# Substitutions in a minibinder against a molybdate transport regulator

The starting design was a 64-residue minibinder that laid its first strand alongside a strand of the target and rested its helix against the target's helical surface. The target was a molybdate transport system regulatory protein from Pseudomonadota, possibly a single domain of it.

Target: MHRLDLKIRLHCGADIAIGPGKADLLEAIRQTGSISAAARSLGMSYRRAWLLVETMNRCFKEPLVTTLAGGRHGGGTQLTEVGVHVLRRYRDLCDQALAAVQDGLDDLGALLADPTR

Starting binder: EEEPKMRLEIELKDDEGNTFTAFLNIYKDGTPTVSEMKFKPKSGKSEAFLKLFLLVLKAIKMEF

The two are predicted to dock like this:
């Protein structure tokens, strides 16, 4: 089985609404409760992480990330319910698409004639 | 009235460095329409493009 790297990006006009990097950022925010900690864990600057969050929040009808004053973790940054749903569905889509592509490529590749023939 | 519901960019890269990129418009019924394709062969095999393209289309239809 060949190793494939699959990247899917959903476009919002000239912006990317969600893709591999933004999905990783959402996951890191979910686990840490902080944009700053999430950015550090991913090796990106806080400014870049904040801009990616701002872009995602503009691209969807409801924000994916919000700041809760005195909420669950006392003013931390959290995914909204929509944000959790978008992250989960995006990752499920990518996993299923990759599996289907990999499986089909192995089958069809075994049937293809050698191009040097 | 005929705007796509989604615009997708799909990039596949294999272990040999062959890269296939497709840009797709997905309409309300889930049917994809390809708007642009790019293929960067590394191994020099031209058939890899068609193979990857057909697999991507099949996989997307099965997911949508």
């Amino acid at each position: 089985m060949h190793r494939l790297d699959l990247k899917i990006r959903l476009h919002c006009g000239a912006d990317i609404a969600i893709g591999p990097g933004k999905a990783d950022l959402l996951e890191a925010i979910r686990q840490t409760g902080s944009i700053s900690a999430a950015a550090r864990s991913l090796g990106m600057s806080y400014r870049r992480a904040w801009l990616l969050v701002e872009t995602m929040n503009r691209c969807f009808k409801e924000p994916l990330v919000t700041t809760l004053a005195g909420g669950r973790h006392g003013g931390g940054t959290q995914l909204t319910e929509v944000g959790v749903h978008v992250l989960r569905r995006y990752r499920d889509l990518c996993d299923q698409a990759l599996a289907a592509v990999q499986d089909g490529l192995d089958d069809l590749g075994a049937l293809l004639a050698d191009p040097t023939r | 009235e005929e705007e796509p519901k989604m615009r997708l960019e799909i990039e596949l890269k294999d272990d040999e460095g062959n890269t296939f990129t497709a840009f797709l418009n997905i309409y309300k019924d889930g049917t994809p329409t390809v708007s642009e394709m790019k293929f960067k062969p590394k191994s020099g095999k031209s058939e890899a493009f068609l193979k990857l393209f057909l697999l991507v289309l099949k996989a997307i239809k099965m997911e949508f």

Every structure and effect on binding here came from computation, not experiment.

Binder Arg7, Glu9, Glu11 and Lys13 made backbone hydrogen bonds with target His11, Arg9, Lys7 and Asp5, respectively. The binder's helix stretched from target Leu105 to Leu93. This design was the initial running best. Below, residues belong to the binder unless marked as the target's.

## Trial 1: Leu8Tyr, Leu12Tyr, Lys13Arg

Leu8 touched target Leu10, Leu12 met target Leu6 and Val101, and Lys13 paired with target Asp5. Modelled in complex, the variant was seemingly a weaker binder. Tyr8 additionally reached target Ile8, Tyr12 reached target Leu4, and Arg13 kept the pairing. Placing hydroxyls among hydrophobic residues may have cost more than the packing repaid.

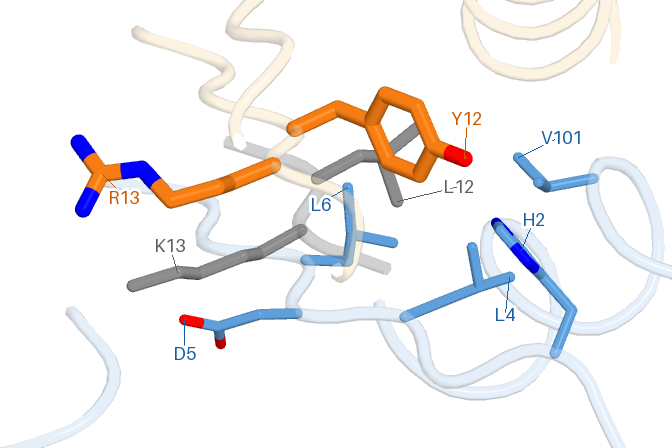
Leu12Tyr and Lys13Arg, with old side chains gray, new ones orange, and target residues including Leu4, Asp5 and Leu6 blue. Throughout, dashed lines are the polar contacts of just the one model drawn; the text goes by what most predictions agree on, which may be fewer bonds.

## Trial 2: Ile10Leu, Glu11Phe, Leu52Val

Ile10 grazed the target strand, Glu11 lay against target Lys7, and Leu52 against target Leu105. Versus the running best, the prediction was weaker binding. Leu10 packed against target Ile8 and Val52 added target Val101. Phe11 kept its contacts, but losing a negative charge beside lysine may have hurt.

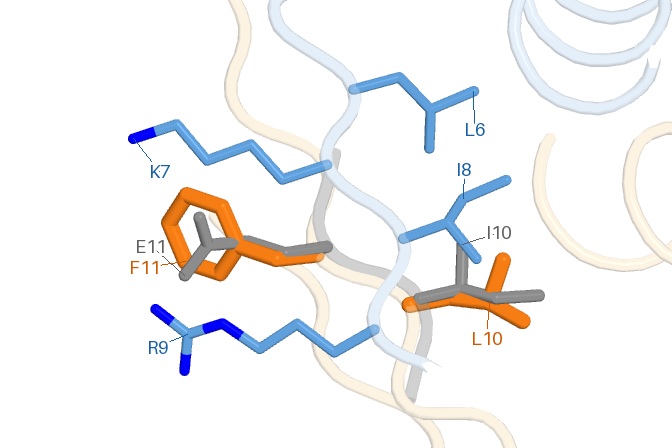
Glu11Phe and Ile10Leu with target Leu6, Lys7, Ile8 and Arg9.

## Trial 3: Glu9Ala, Leu12Gln, Val56Gln

Glu9 formed a salt bridge with target Arg9 and a hydrogen bond with target His11. Leu12 and, marginally, Val56 touched target Val101. With these substitutions, the complex was predicted to form far less readily. No reliable pose emerged, though making two hydrophobic positions polar while truncating Glu9 was a plausible cause.

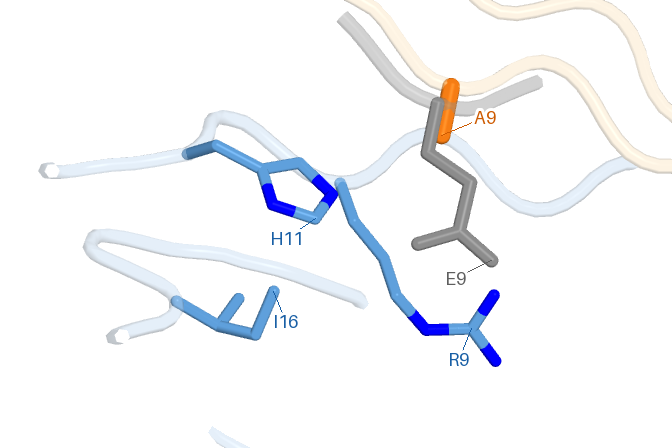
Glu9Ala laid onto the earlier design's pose, with target Arg9, His11 and Ile16.

## Trial 4: Glu9Gln, Glu63Lys, Phe64Val

Glu9 bridged to target Arg9, Glu63 touched target Leu93 and Gln96, and Phe64 shared that leucine. I'd call this set neutral for predicted binding, and it was not kept. The pose shifted, and positions 63 and 64 lost steady contact. Gln9 retained the hydrogen bonds while Glu11 took over the salt bridge, perhaps compensating.

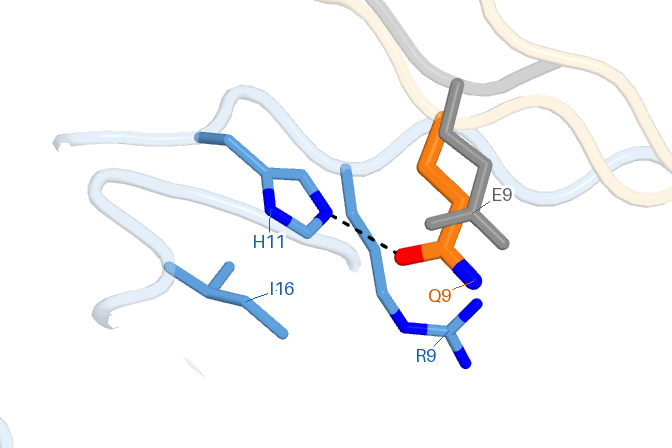
Glu9Gln with target Arg9, His11 and Ile16.

## Trial 5: Glu11Gln, Lys51Glu, Leu52Trp

Glu11 lay against target Lys7, while Lys51 and Leu52 met target Leu105. After these substitutions, the binder showed a predicted loss in affinity. Gln11 kept only its backbone bond, Glu51 disengaged, and Trp52 met target Leu4 instead. Reduced packing around target Lys7 and Leu105 probably contributed.

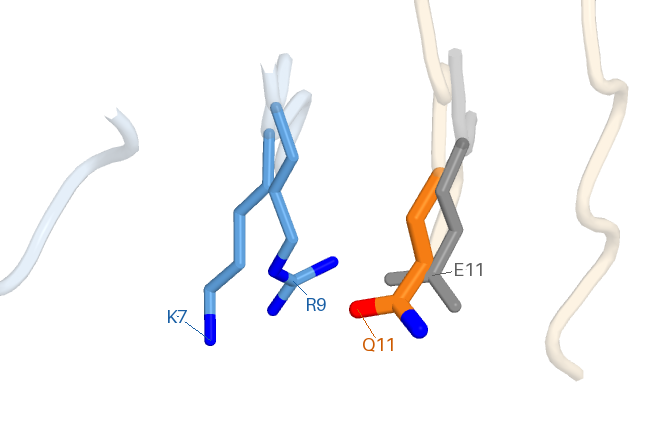
Glu11Gln with target Lys7 and Arg9.

## Trial 6: Ile10Met, Leu12Tyr, Asp15Thr

Leu12 sat against target Leu6 and Val101, whereas Ile10 only skimmed the target strand and Asp15 target His2 and Arg3. The modelled variant was seemingly a far weaker binder. It had no dependable pose, so crowding at position 12 was only a guess.

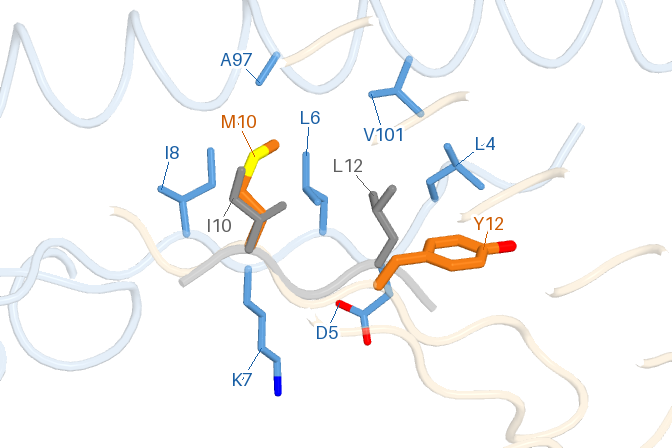
Leu12Tyr and Ile10Met with target residues including Leu6, Ile8 and Val101.

## Trial 7: Glu11Asp, Asp14Asn, Lys51Leu

Glu11 touched target Lys7, Asp14 brushed target Arg3 and Leu4, and Lys51 met target Leu105. Against the running best, computed binding was weaker. Leu51 kept its contact, and Asp11 bridged to target Arg9 but stopped packing against target Lys7. That loss, along with Leu12 leaving target Val101, may have mattered.

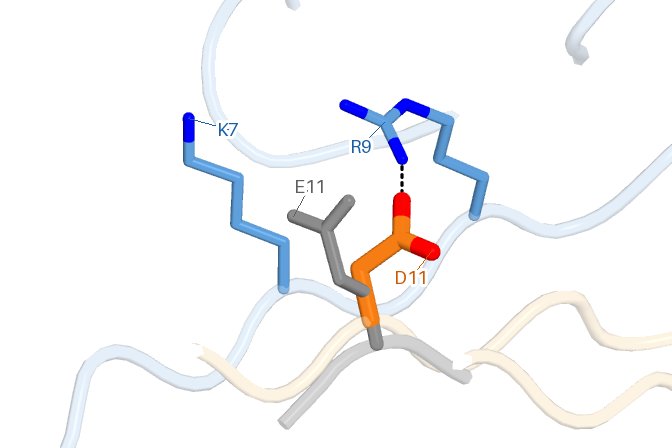
Glu11Asp with target Lys7 and Arg9.

## Trial 8: Val56Phe

Val56 made only glancing contact with target Val101. With phenylalanine there, the complex was expected to form about as readily, and valine stayed. The ring found no steady partner, which probably explained why extra bulk bought nothing.

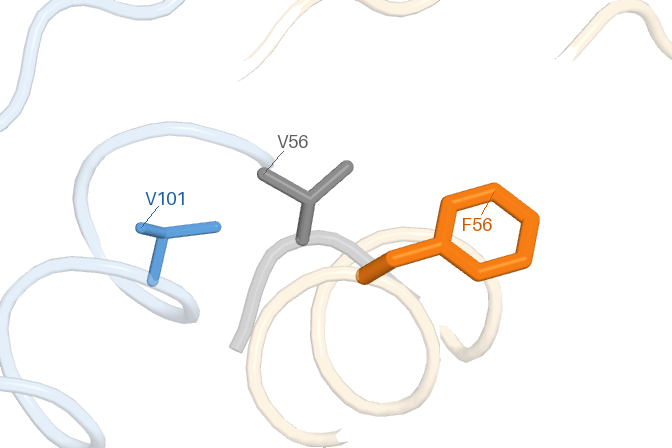
Val56Phe with target Val101.

## Trial 9: Leu8Lys, Leu12Met, Glu63Asp

Leu8 touched target Leu10, Leu12 target Leu6 and Val101, and Glu63 target Leu93 and Gln96. I'd call this set a heavy loser for predicted binding. There was no trustworthy pose to inspect, but a lysine facing hydrophobic surface was a reasonable suspect.

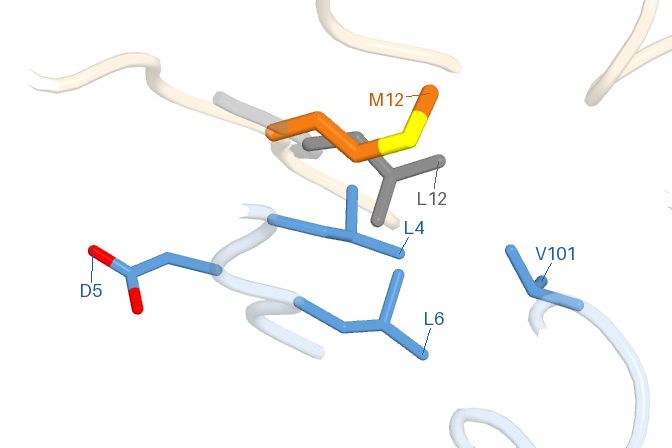
Leu12Met with target Leu4, Asp5, Leu6 and Val101.

## Trial 10: Asp14Asn, Asp15Asn, Phe23Leu

Both aspartates lightly touched the target around Arg3, and Phe23 grazed target His11. After these substitutions, predicted affinity fell. Asn15 gained packing and a backbone bond with target Arg3, but Leu12 lost target Val101. The contacts did not clearly explain the decline.

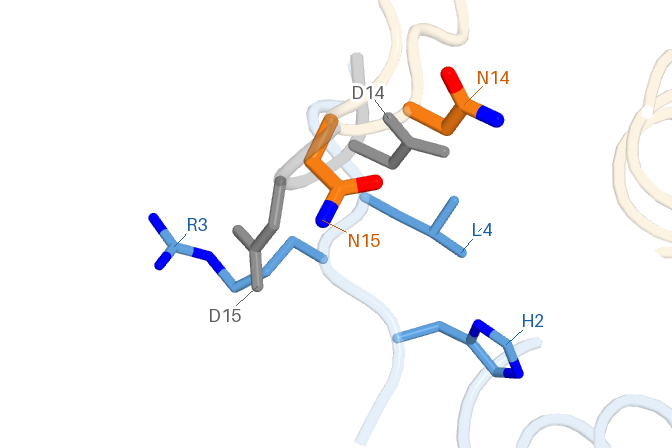
Asp15Asn and Asp14Asn with target His2, Arg3 and Leu4.

## Trial 11: Leu8Phe

Leu8 packed only against target Leu10. Modelled with the target, the variant was seemingly a stronger binder, and it became the running best. Phe8 spanned target Ile8, Leu10 and Leu93, and Phe23 settled against target His11. The ring likely filled hydrophobic space between the target's strand and helix, without the hydroxyl or charge of the tyrosine and lysine tried earlier.

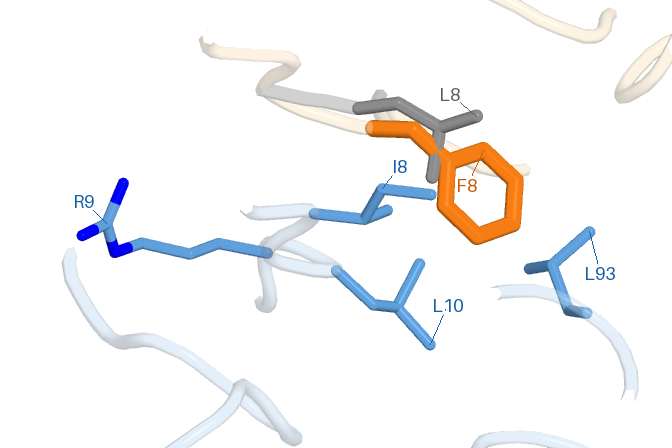
Leu8Phe with target Ile8, Arg9, Leu10 and Leu93.

## Trial 12: Ile10Val, Asp14Asn, Glu63Leu

Ile10 and Asp14 hardly engaged the target. Glu63 now had a salt bridge to target Arg89, a hydrogen bond to target Gln96 and contact with target Leu93. Versus the running best, predicted binding was stronger, and all three substitutions were carried forward. Leu63 packed against target Leu93 and Gln96, while Val10 and Asn14 stayed peripheral. Hydrophobic packing may have been worth more than the salt bridge, although Glu63Leu was never tried alone.

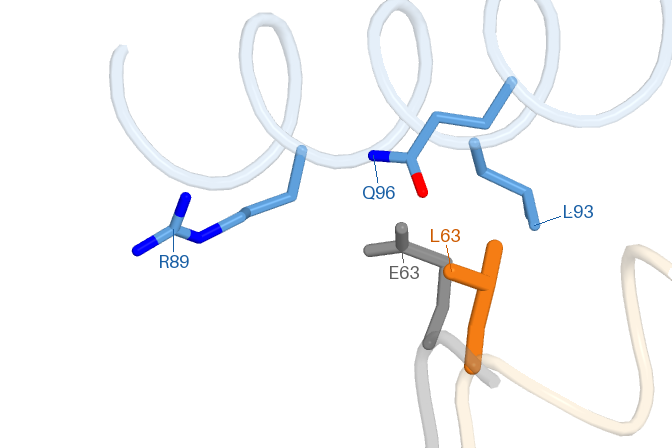
Glu63Leu with target Arg89, Leu93 and Gln96.

## Trial 13: Val10Ile, Leu12Val, Leu52Phe

Val10 skimmed the target strand, Leu12 met target Leu6, and Leu52 met target Val101 and Leu105. With these substitutions, the complex was predicted to form less readily. Ile10 reached target Ile8 and Phe52 spread over a wider patch, but Val12 scarcely reached the target, and Val56 and Ile60 lost packing. Local gains apparently came at the expense of fit elsewhere.

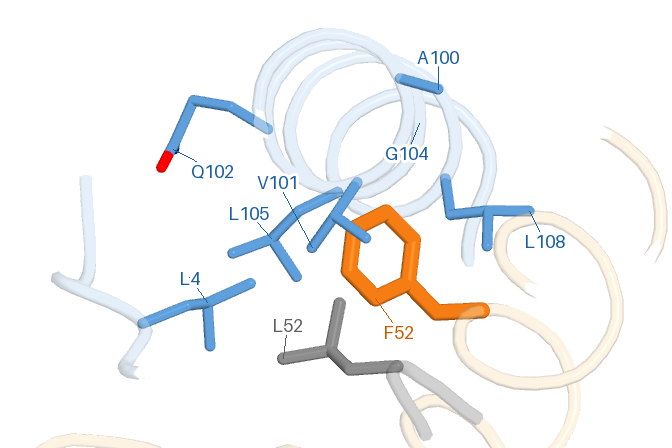
Leu52Phe with target residues including Leu4, Val101, Leu105 and Leu108.

## Trial 14: Pro4Leu, Arg7Lys, Thr33Ser

Arg7 paired with and lay against target His11, while Pro4 and Thr33 had no lasting contact. I'd call the set neutral for predicted binding, and it was dropped. Lys7 reproduced arginine's contacts and the other two stayed off the interface, consistent with the tie.

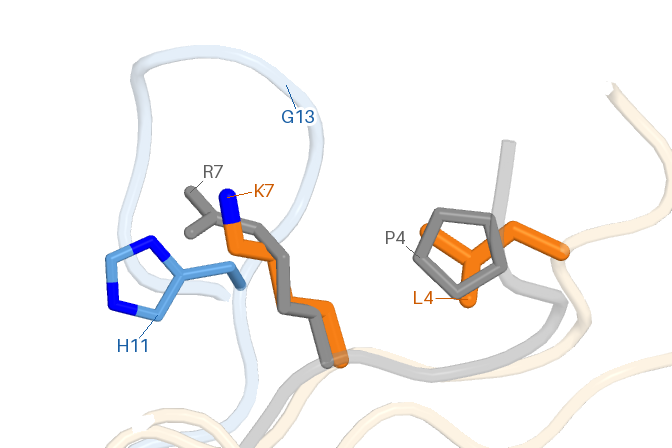
Arg7Lys and Pro4Leu with target His11 and Gly13.

## Trial 15: Met6Tyr, Ala59Thr, Phe64Val

Met6 touched target Leu10, Ala59 brushed the target helix, and Phe64 no longer had a steady partner. After these substitutions, the binder showed a predicted gain in affinity and became the running best. Tyr6 retained target Leu10, Thr59 packed against target Ala97 and Ala100, and Val64 grazed target Leu93. Threonine may have filled the space over those small alanines, though the credit could not be divided.

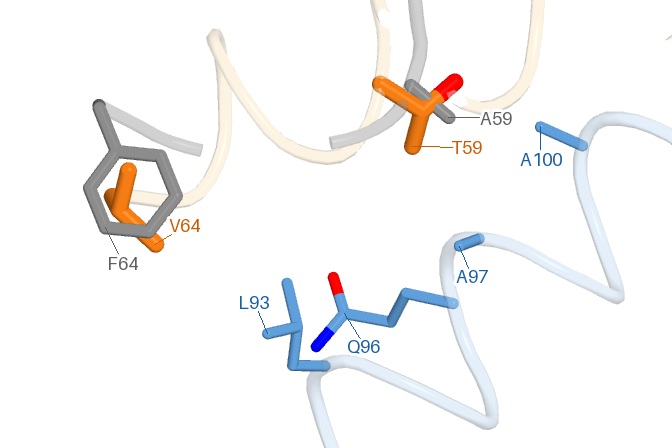
Ala59Thr and Phe64Val with target Leu93, Gln96, Ala97 and Ala100.

## Trial 16: Arg7Lys, Lys13Ser, Leu52Met

Arg7 and Lys13 paired with target His11 and Asp5, and Leu52 touched target Val101 and Leu105. The modelled variant was seemingly no different as a binder and was not adopted. Both backbone bonds survived, and Met52 kept leucine's partners while adding target Leu4, suggesting an adequate stand-in.

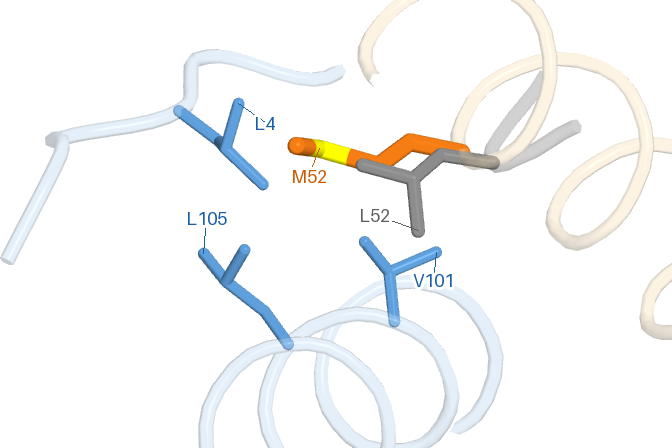
Leu52Met with target Leu4, Val101 and Leu105.

## Trial 17: Arg7Lys

Arg7 held target His11 through packing and a backbone bond. Against the running best, lysine alone was computed to be equivalent, so arginine stayed. Both contacts persisted, implying that neither needed the guanidinium group.

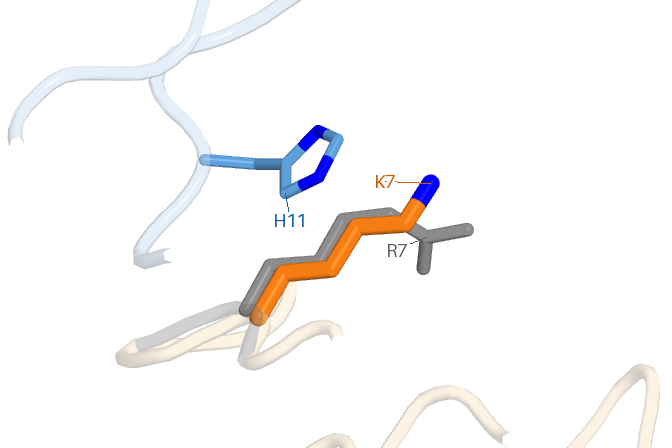
Arg7Lys with target His11.

## The final design

The overall best came from trial 15 and was predicted to bind far better than the start. It carried Met6Tyr, Leu8Phe, Ile10Val, Asp14Asn, Ala59Thr, Glu63Leu and Phe64Val.

Final binder: EEEPKYRFEVELKNDEGNTFTAFLNIYKDGTPTVSEMKFKPKSGKSEAFLKLFLLVLKTIKMLV

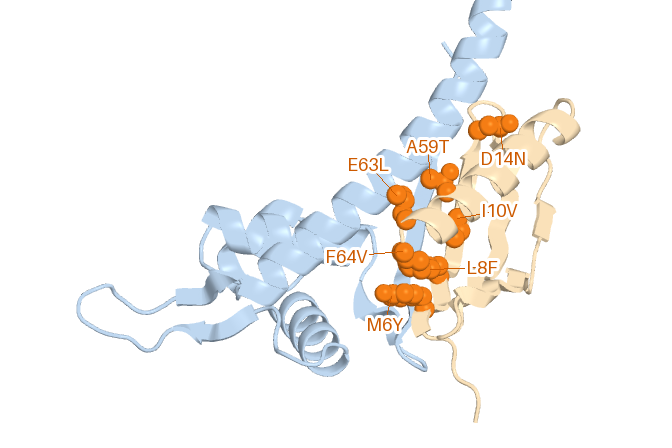
The final complex, with the target pale blue, the binder pale orange and side chains that differ from the start as orange spheres.

## What this target wants from a binder

The predictions favored a paired strand backed by closely fitted hydrophobic side chains. Positions 7, 9, 11, 13 and 15 supplied backbone bonds, with some side-chain freedom at 7 and 13. Glutamates at 9 and 11 suited target Arg9 and Lys7, though Gln9 was tolerated in one combination.

Phenylalanine at 8 was the only predicted gain traced to a single substitution. The favored design also packed Tyr6 against target Leu10 and Leu12 against target Leu4 and Leu6. Its helix presented aliphatic Leu52, Val56, Ile60 and Leu63, with compact Thr59 over the target's alanines.

The predictions disfavored every set that replaced Glu11 or Leu12, put lysine or tyrosine at 8, or put an aromatic ring or valine at 52. Those substitutions always came with others, so each remained a caution rather than a rule. Added contacts were no guarantee of better predicted binding, especially when existing packing gave way.